Client: A tyrosine flanked by acidic residues marks this site, on an Lrp/AsnC family transcriptional regulator from Paracoccaceae. The binder is an antibody Fv, numbered sequentially along each chain.

Target: MTAVFVQFRCTPGKTYEVADAIYDREVVSELFSTSGEYDLIAKIYIPDGQDVGHYLSKALFDIPGIVRTLTTMTFKAF

Starting design: VH: QVQLVQSGAEVKKPGASVKVSCKASGYINDNRYMNWVRQAPGQGLEWMGDISLYDGDTQYDKKFQGRVTMTRDTSISTAYMELSRLRSDDTAVYYCARSFYGFYSGWSISVWGQGTTVTVSS VL: DIQMTQSPSFLSASVGDRVTITCRASQGIDRYVAWYQQKPEKAPKRLIYAASTLTSGVPSRFSGSGSGTEFTLTISSLQPEDFATYYCQQADTRPTTFGQGTKLEIK

Predicted complex (target, then binder):
Amino acid sequence: MTAVFVQFRCTPGKTYEVADAIYDREVVSELFSTSGEYDLIAKIYIPDGQDVGHYLSKALFDIPGIVRTLTTMTFKAF
Amino acid sequence: QVQLVQSGAEVKKPGASVKVSCKASGYINDNRYMNWVRQAPGQGLEWMGDISLYDGDTQYDKKFQGRVTMTRDTSISTAYMELSRLRSDDTAVYYCARSFYGFYSGWSISVWGQGTTVTVSS
Amino acid sequence: DIQMTQSPSFLSASVGDRVTITCRASQGIDRYVAWYQQKPEKAPKRLIYAASTLTSGVPSRFSGSGSGTEFTLTISSLQPEDFATYYCQQADTRPTTFGQGTKLEIK
């Protein structure tokens, strides 16, 4: 499994609803609320052999209240 | 996706104990609670208690306090419920179920095990 | 502990009917109600959480409403696969509690 980080910008007033919906999908190892341009950041493990963009879109991006996302790929864990 | 697989059916005599296991498969996040809910034949759902998979903290319904013990082993992604001093009215299907506290959703339960039938008869 | 009083206990209806099931909490619990469907010999399945939010994959004919102490589950056009037992759950505090259930039979 490969770890990626996904940041979510949420519809104003919907951050907790979106967070609970994301957490409910049981694909997130950690989920935090954040300040700045995004409202949430998630650490997500992608199963080996999966296309990252397709996997995330299928698992999470249909959740109502997600305005935009930023996916950060990782290379090496220390 | 997380799936919960429980141990097989059990037949016990009054006065015995039973220990039901619930193994999580797939990606596992230990920032959850494992709930135990039972259902006697023809009856409704009865919450027995829960355990934090993170730190092992437990809360039991008063009805089961003193007879139930809930534990977990994070190394094998497995939770356990042990019920002692069994009597015939403990005959039920026992479910494990995962929950988390959400500021929007509260303690609702999204993932259930398949259930374990425990029959208590002489 | 917060008690959930569910009504009716039993309901018979025809395919296409609109069905409403009610839960009353013994104290205010804001929106923190979930609704479950259980078919014979199966684990419960969550339909609704936070009083009105549909679980992913649940048909839109299911809806929930209410806040505080009074909550409803509505099936707008009953289908043959909807005959089951339905439970509400108090999800505000631990220990969490369930209503007694409503058995829905298709006439």

How do they meet?

Consultant: Every structure and binding effect here is a computed estimate, untested by experiment. VH CDR-H1 lies against that tyrosine, target Y23, and the stretch from E26 to S29. CDR-H3 follows the target helix from Y16 to D24, and VL R46 forms a salt bridge with target D24.

Client: The first round is VH Y27->V, in CDR-H1. The tyrosine rests against target V28, S29 and Y45. What happens?

Consultant: The modelled interface improves, so this becomes the working design. The valine makes no steady contact, but neighbouring VH I28 now settles against target V27, V28 and S29. Removing the bulky ring may let the loop sit differently.

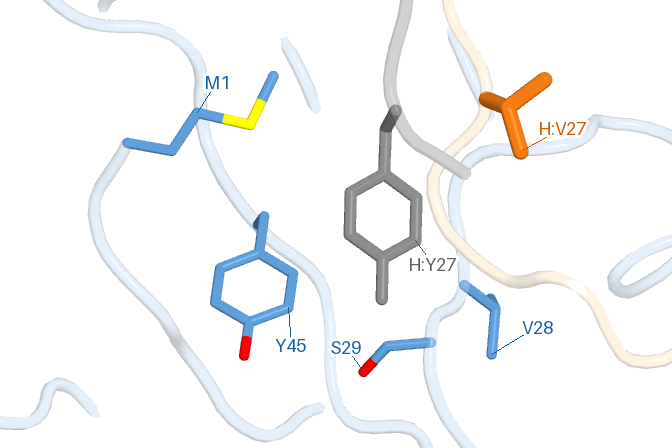
VH Y27->V, with the old side chain gray, the new one orange, and target M1, V28, S29 and Y45 blue. The close-ups each come from a single predicted structure, whose polar contacts are dashed; some don't hold up in repeat predictions, and the text doesn't count them.

Client: What about VH R32->K? This CDR-H1 arginine lies against target Y23, hydrogen-bonds to its backbone and side chain, and forms a salt bridge with target E26.

Consultant: The modelled interface deteriorates sharply, and arginine stays. Lysine keeps the salt bridge but loses target Y23, while VH I28 loses its new packing. Positive charge alone seems insufficient without arginine's flat, hydrogen-bonding guanidinium group.

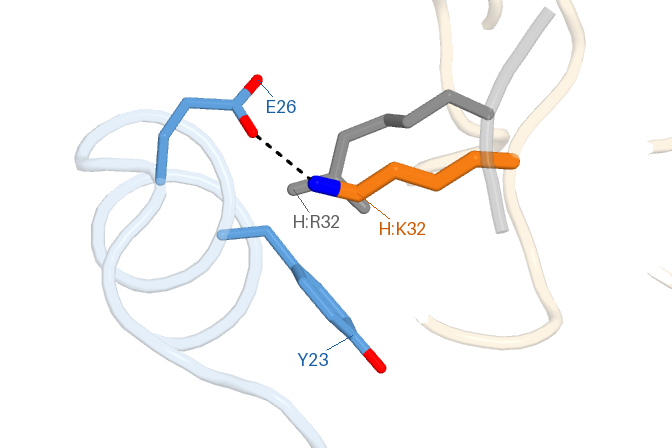
VH R32->K beside target Y23 and E26.

Client: In CDR-H3, VH F100 sits against target D20, Y23 and D24. How does F100->V fare?

Consultant: There is a large deterioration in the modelled interface, so the mutation is dropped. No reliable binding arrangement emerges, leaving no contacts to interpret. Valine may be too short to cover this part of the helix.

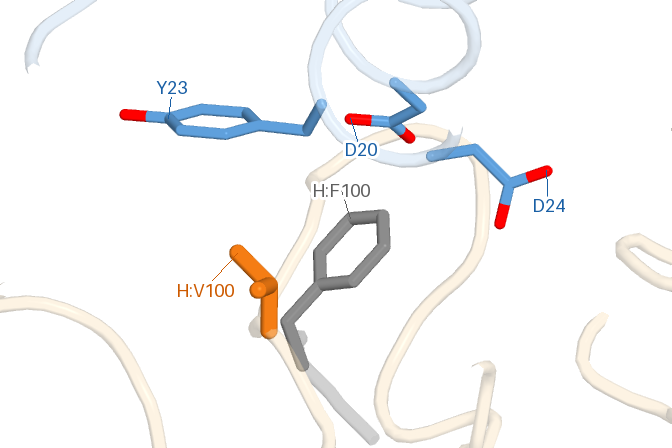
VH F100->V with target D20, Y23 and D24.

Client: And VH I28->T? In the working design, the isoleucine touches target M1, V27, V28, S29 and Y45.

Consultant: This improves the modelled interface and is carried forward. Threonine still touches target V27 and adds hydrogen bonds to the backbone of target E26 and V28, though VH S110 loses its bond to target D24. A small side chain with a hydroxyl probably suits the exposed backbone of this loop better than a purely hydrophobic one.

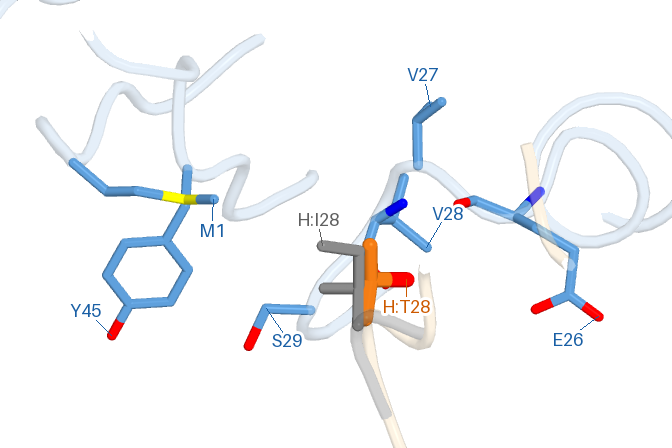
VH I28->T with target M1, E26, V27, V28, S29 and Y45.

Client: VH S105, in CDR-H3, touches target D20 and hydrogen-bonds to it through both backbone and side chain. What does S105->M do?

Consultant: The modelled interface improves, and methionine joins the working design. It keeps the backbone bond and lies across target D20 and D24. Elsewhere, VH R32 gains packing with target E26 but loses its bond to the Y23 side chain, and VH Y104 trades packing on target Y16 for D20. Methionine's longer reach along the helix plausibly outweighs the lost hydroxyl.

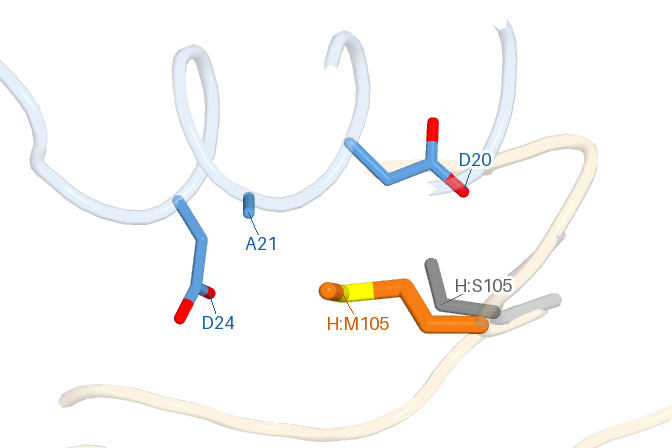
VH S105->M near target D20, A21 and D24.

Client: Suppose the mutation is VH F100->Q, replacing the ring that contacts target D20, Y23 and D24?

Consultant: Then the modelled interface deteriorates, and phenylalanine is retained. Glutamine touches only target Y23. A flexible polar side chain apparently cannot match the ring's broad coverage.

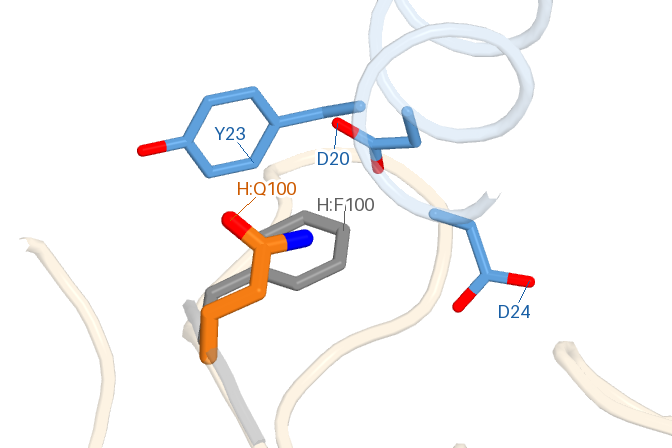
VH F100->Q with target D20, Y23 and D24.

Client: What follows from VH M105->E? The methionine spans target D20 and D24, with its backbone bonded to D20.

Consultant: The modelled interface deteriorates severely, so methionine remains. The antibody cannot be placed with confidence. The likely cause is repulsion between the added carboxylate and those target aspartates.

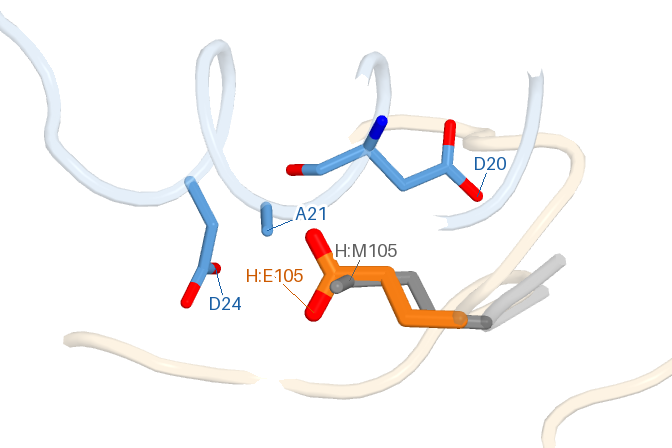
VH M105->E laid onto the earlier design's pose, with target D20, A21 and D24.

Client: How about VH F100->R, at the same contact with target D20, Y23 and D24?

Consultant: A steep deterioration of the modelled interface leaves the working design as it was. Arginine forms a salt bridge with target D20 and touches Y23. However, VH T28 loses its bond to the target E26 backbone, and VH N29 and N31 lose bonds to target Y23. The new charge pair seems a poor exchange for the ring's fit and the CDR-H1 bonds nearby.

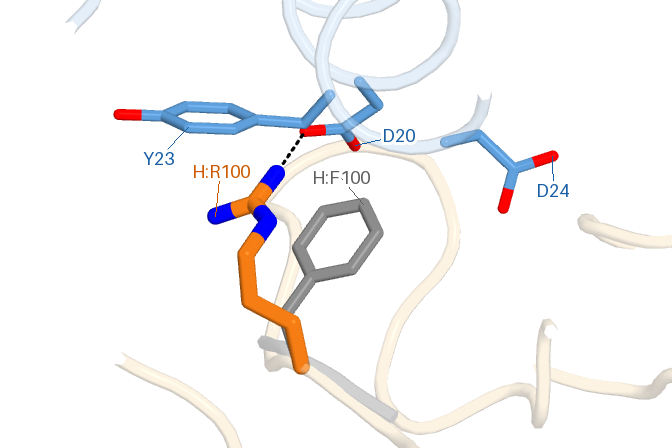
VH F100->R with target D20, Y23 and D24.

Client: VH F103, in CDR-H3, leans on target Y16 and bonds to target D20 through its backbone. What comes of F103->R?

Consultant: The modelled interface is essentially unchanged, and the mutation is not adopted. Arginine preserves those contacts and adds a hydrogen bond to target Y16, while VH R32 regains its bond to the target Y23 side chain. The contacts do not explain why these additions bring no gain.

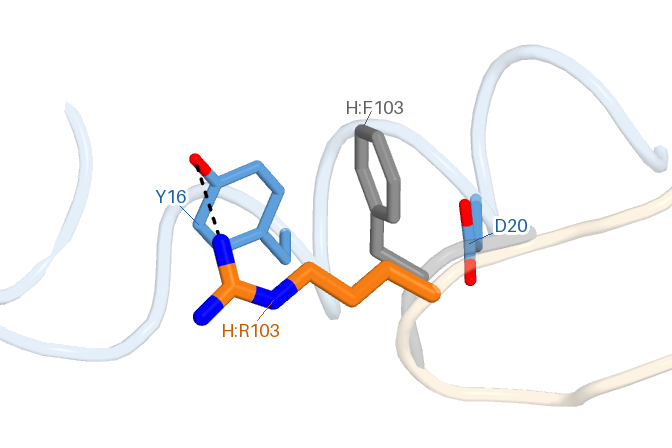
VH F103->R beside target Y16 and D20.

Client: This round is VH G26->N, at a CDR-H1 glycine that only grazes target E26. What is predicted?

Consultant: The modelled interface holds about level, so glycine stays. Asparagine also just brushes target E26, probably lying too far out to contribute.

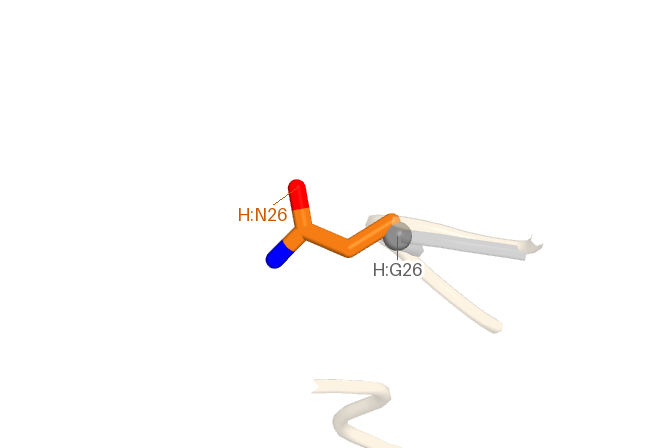
VH G26->N, with no target residue close enough to be drawn.

Client: And VH F103->Y, where the ring meets target Y16 and the backbone bonds to target D20?

Consultant: It makes no appreciable difference to the modelled interface, and phenylalanine is kept. Tyrosine reproduces the same contacts. This position appears to accept different large side chains that can lie against target Y16.

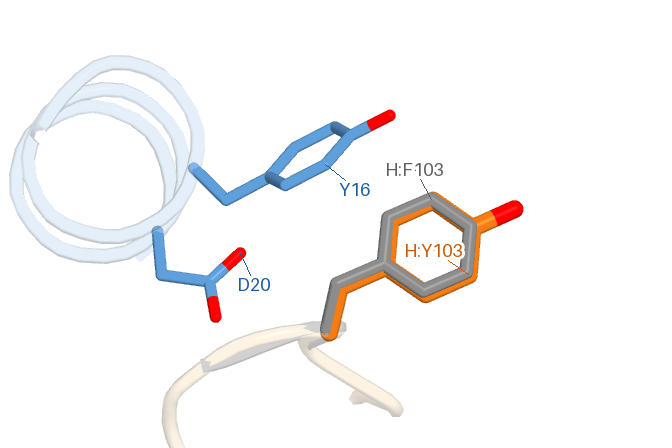
VH F103->Y beside target Y16 and D20.

Client: VH R32 now touches target Y23 and E26, bonding to the former's backbone and pairing with the latter's charge. What about R32->I?

Consultant: The modelled interface deteriorates greatly, and the mutation is discarded. Isoleucine finds no lasting contact, and VH T28 loses its hold on the target loop. VH N29 gains packing with target Y23 and VH S110 a bond to target E26, but these apparently cannot replace arginine's reach and polar contacts.

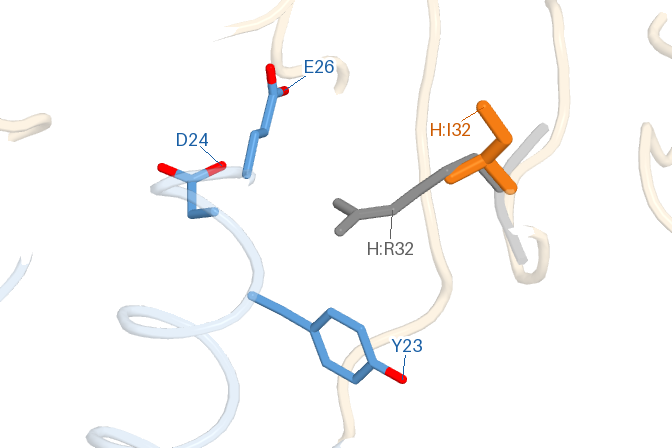
VH R32->I with target Y23, D24 and E26.

Client: In CDR-H3, VH Y104 rests on target E17 and D20, with its backbone bonded to D20. How does Y104->F compare?

Consultant: The modelled interface stays much the same, and the working design keeps tyrosine. Phenylalanine makes the same contacts, suggesting that the hydroxyl adds little.

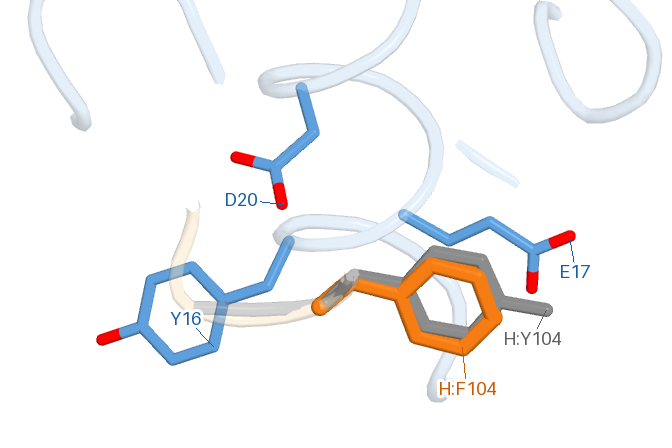
VH Y104->F near target Y16, E17 and D20.

Client: What if that tyrosine over target E17 and D20 becomes serine, VH Y104->S?

Consultant: Here the modelled interface deteriorates, so tyrosine stays. Serine keeps the backbone bond and adds a side-chain bond to target D20, but the packing disappears. VH T28 and R32 also lose some contact with target E26, although R32 regains a bond to target Y23. Since phenylalanine is tolerated, the ring is probably what matters.

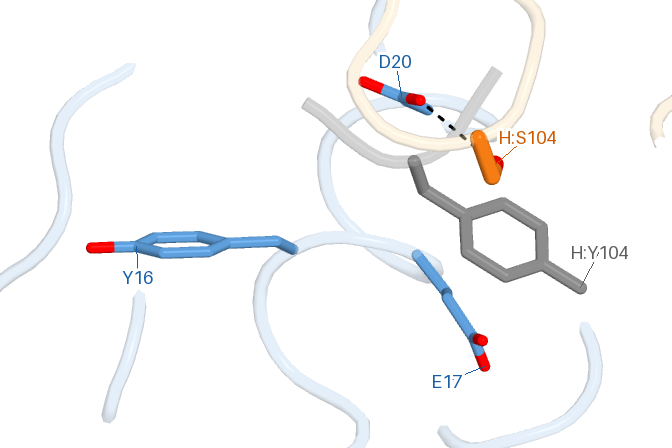
VH Y104->S near target Y16, E17 and D20.

Client: What does VH R32->D do, given the arginine's contacts with target Y23 and E26?

Consultant: The modelled interface deteriorates drastically, and arginine is retained. The prediction settles on no dependable arrangement. Aspartate presumably falls short of target Y23 and brings a negative charge close to E26.

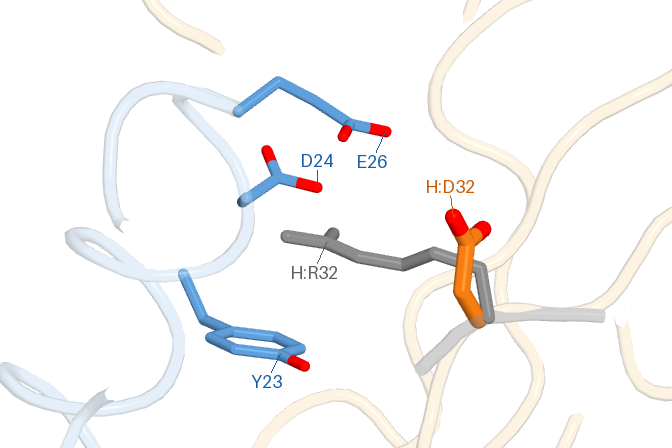
VH R32->D laid onto the earlier design's pose, with target Y23, D24 and E26.

Client: VH V111, in CDR-H3, scarcely reaches target E26. What happens with V111->Y?

Consultant: On balance the modelled interface is unchanged, so valine remains. Tyrosine bonds to the target D24 backbone and lies against E26. VH R32 regains a bond to target Y23, but VH N31 loses one, and VH N29 no longer rests on target S29. The gains and losses may cancel.

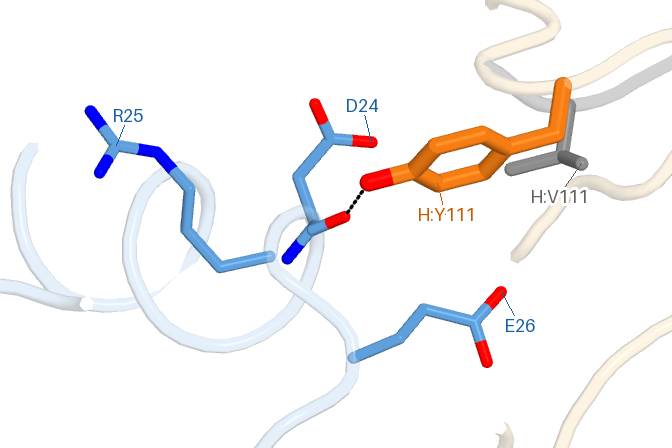
VH V111->Y with target D24, R25 and E26.

Client: Which design comes out best overall?

Consultant: The one carrying VH Y27->V, I28->T and S105->M. Its modelled interface is greatly improved over the start and is predicted with confidence.

Final design: VH: QVQLVQSGAEVKKPGASVKVSCKASGVTNDNRYMNWVRQAPGQGLEWMGDISLYDGDTQYDKKFQGRVTMTRDTSISTAYMELSRLRSDDTAVYYCARSFYGFYMGWSISVWGQGTTVTVSS VL: DIQMTQSPSFLSASVGDRVTITCRASQGIDRYVAWYQQKPEKAPKRLIYAASTLTSGVPSRFSGSGSGTEFTLTISSLQPEDFATYYCQQADTRPTTFGQGTKLEIK

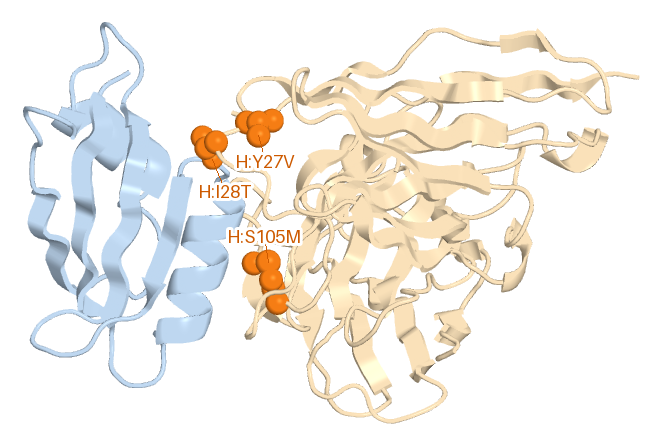
The whole final complex, with the target pale blue, the binder pale orange, and side chains that differ from the start as orange spheres.

Client: So what does this target want from a binder?

Consultant: The predictions favor arginine at VH 32, engaging target Y23 and E26 together, and phenylalanine at VH 100, covering target D20, Y23 and D24. Along the helix, they favor an aromatic ring at VH 104 and methionine at VH 105, with the backbone of VH 103 to 105 bonding to target D20. In CDR-H1, they prefer the smaller valine to tyrosine at VH 27, and threonine at VH 28 to bond with the target loop's backbone.

VH N29 and N31 bond to target Y23, while VH R98 and VL R46 pair with target E26 and D24 respectively, though no mutation tests these. VH 26, 103 and 111 tolerate the substitutions tried without predicted benefit.

The predictions argue against acidic residues at VH 32 or 105, and against giving up the rings at VH 100 or 104 for a polar contact. Although the site is acidic, they favor positive charge where the side chain's shape also fits.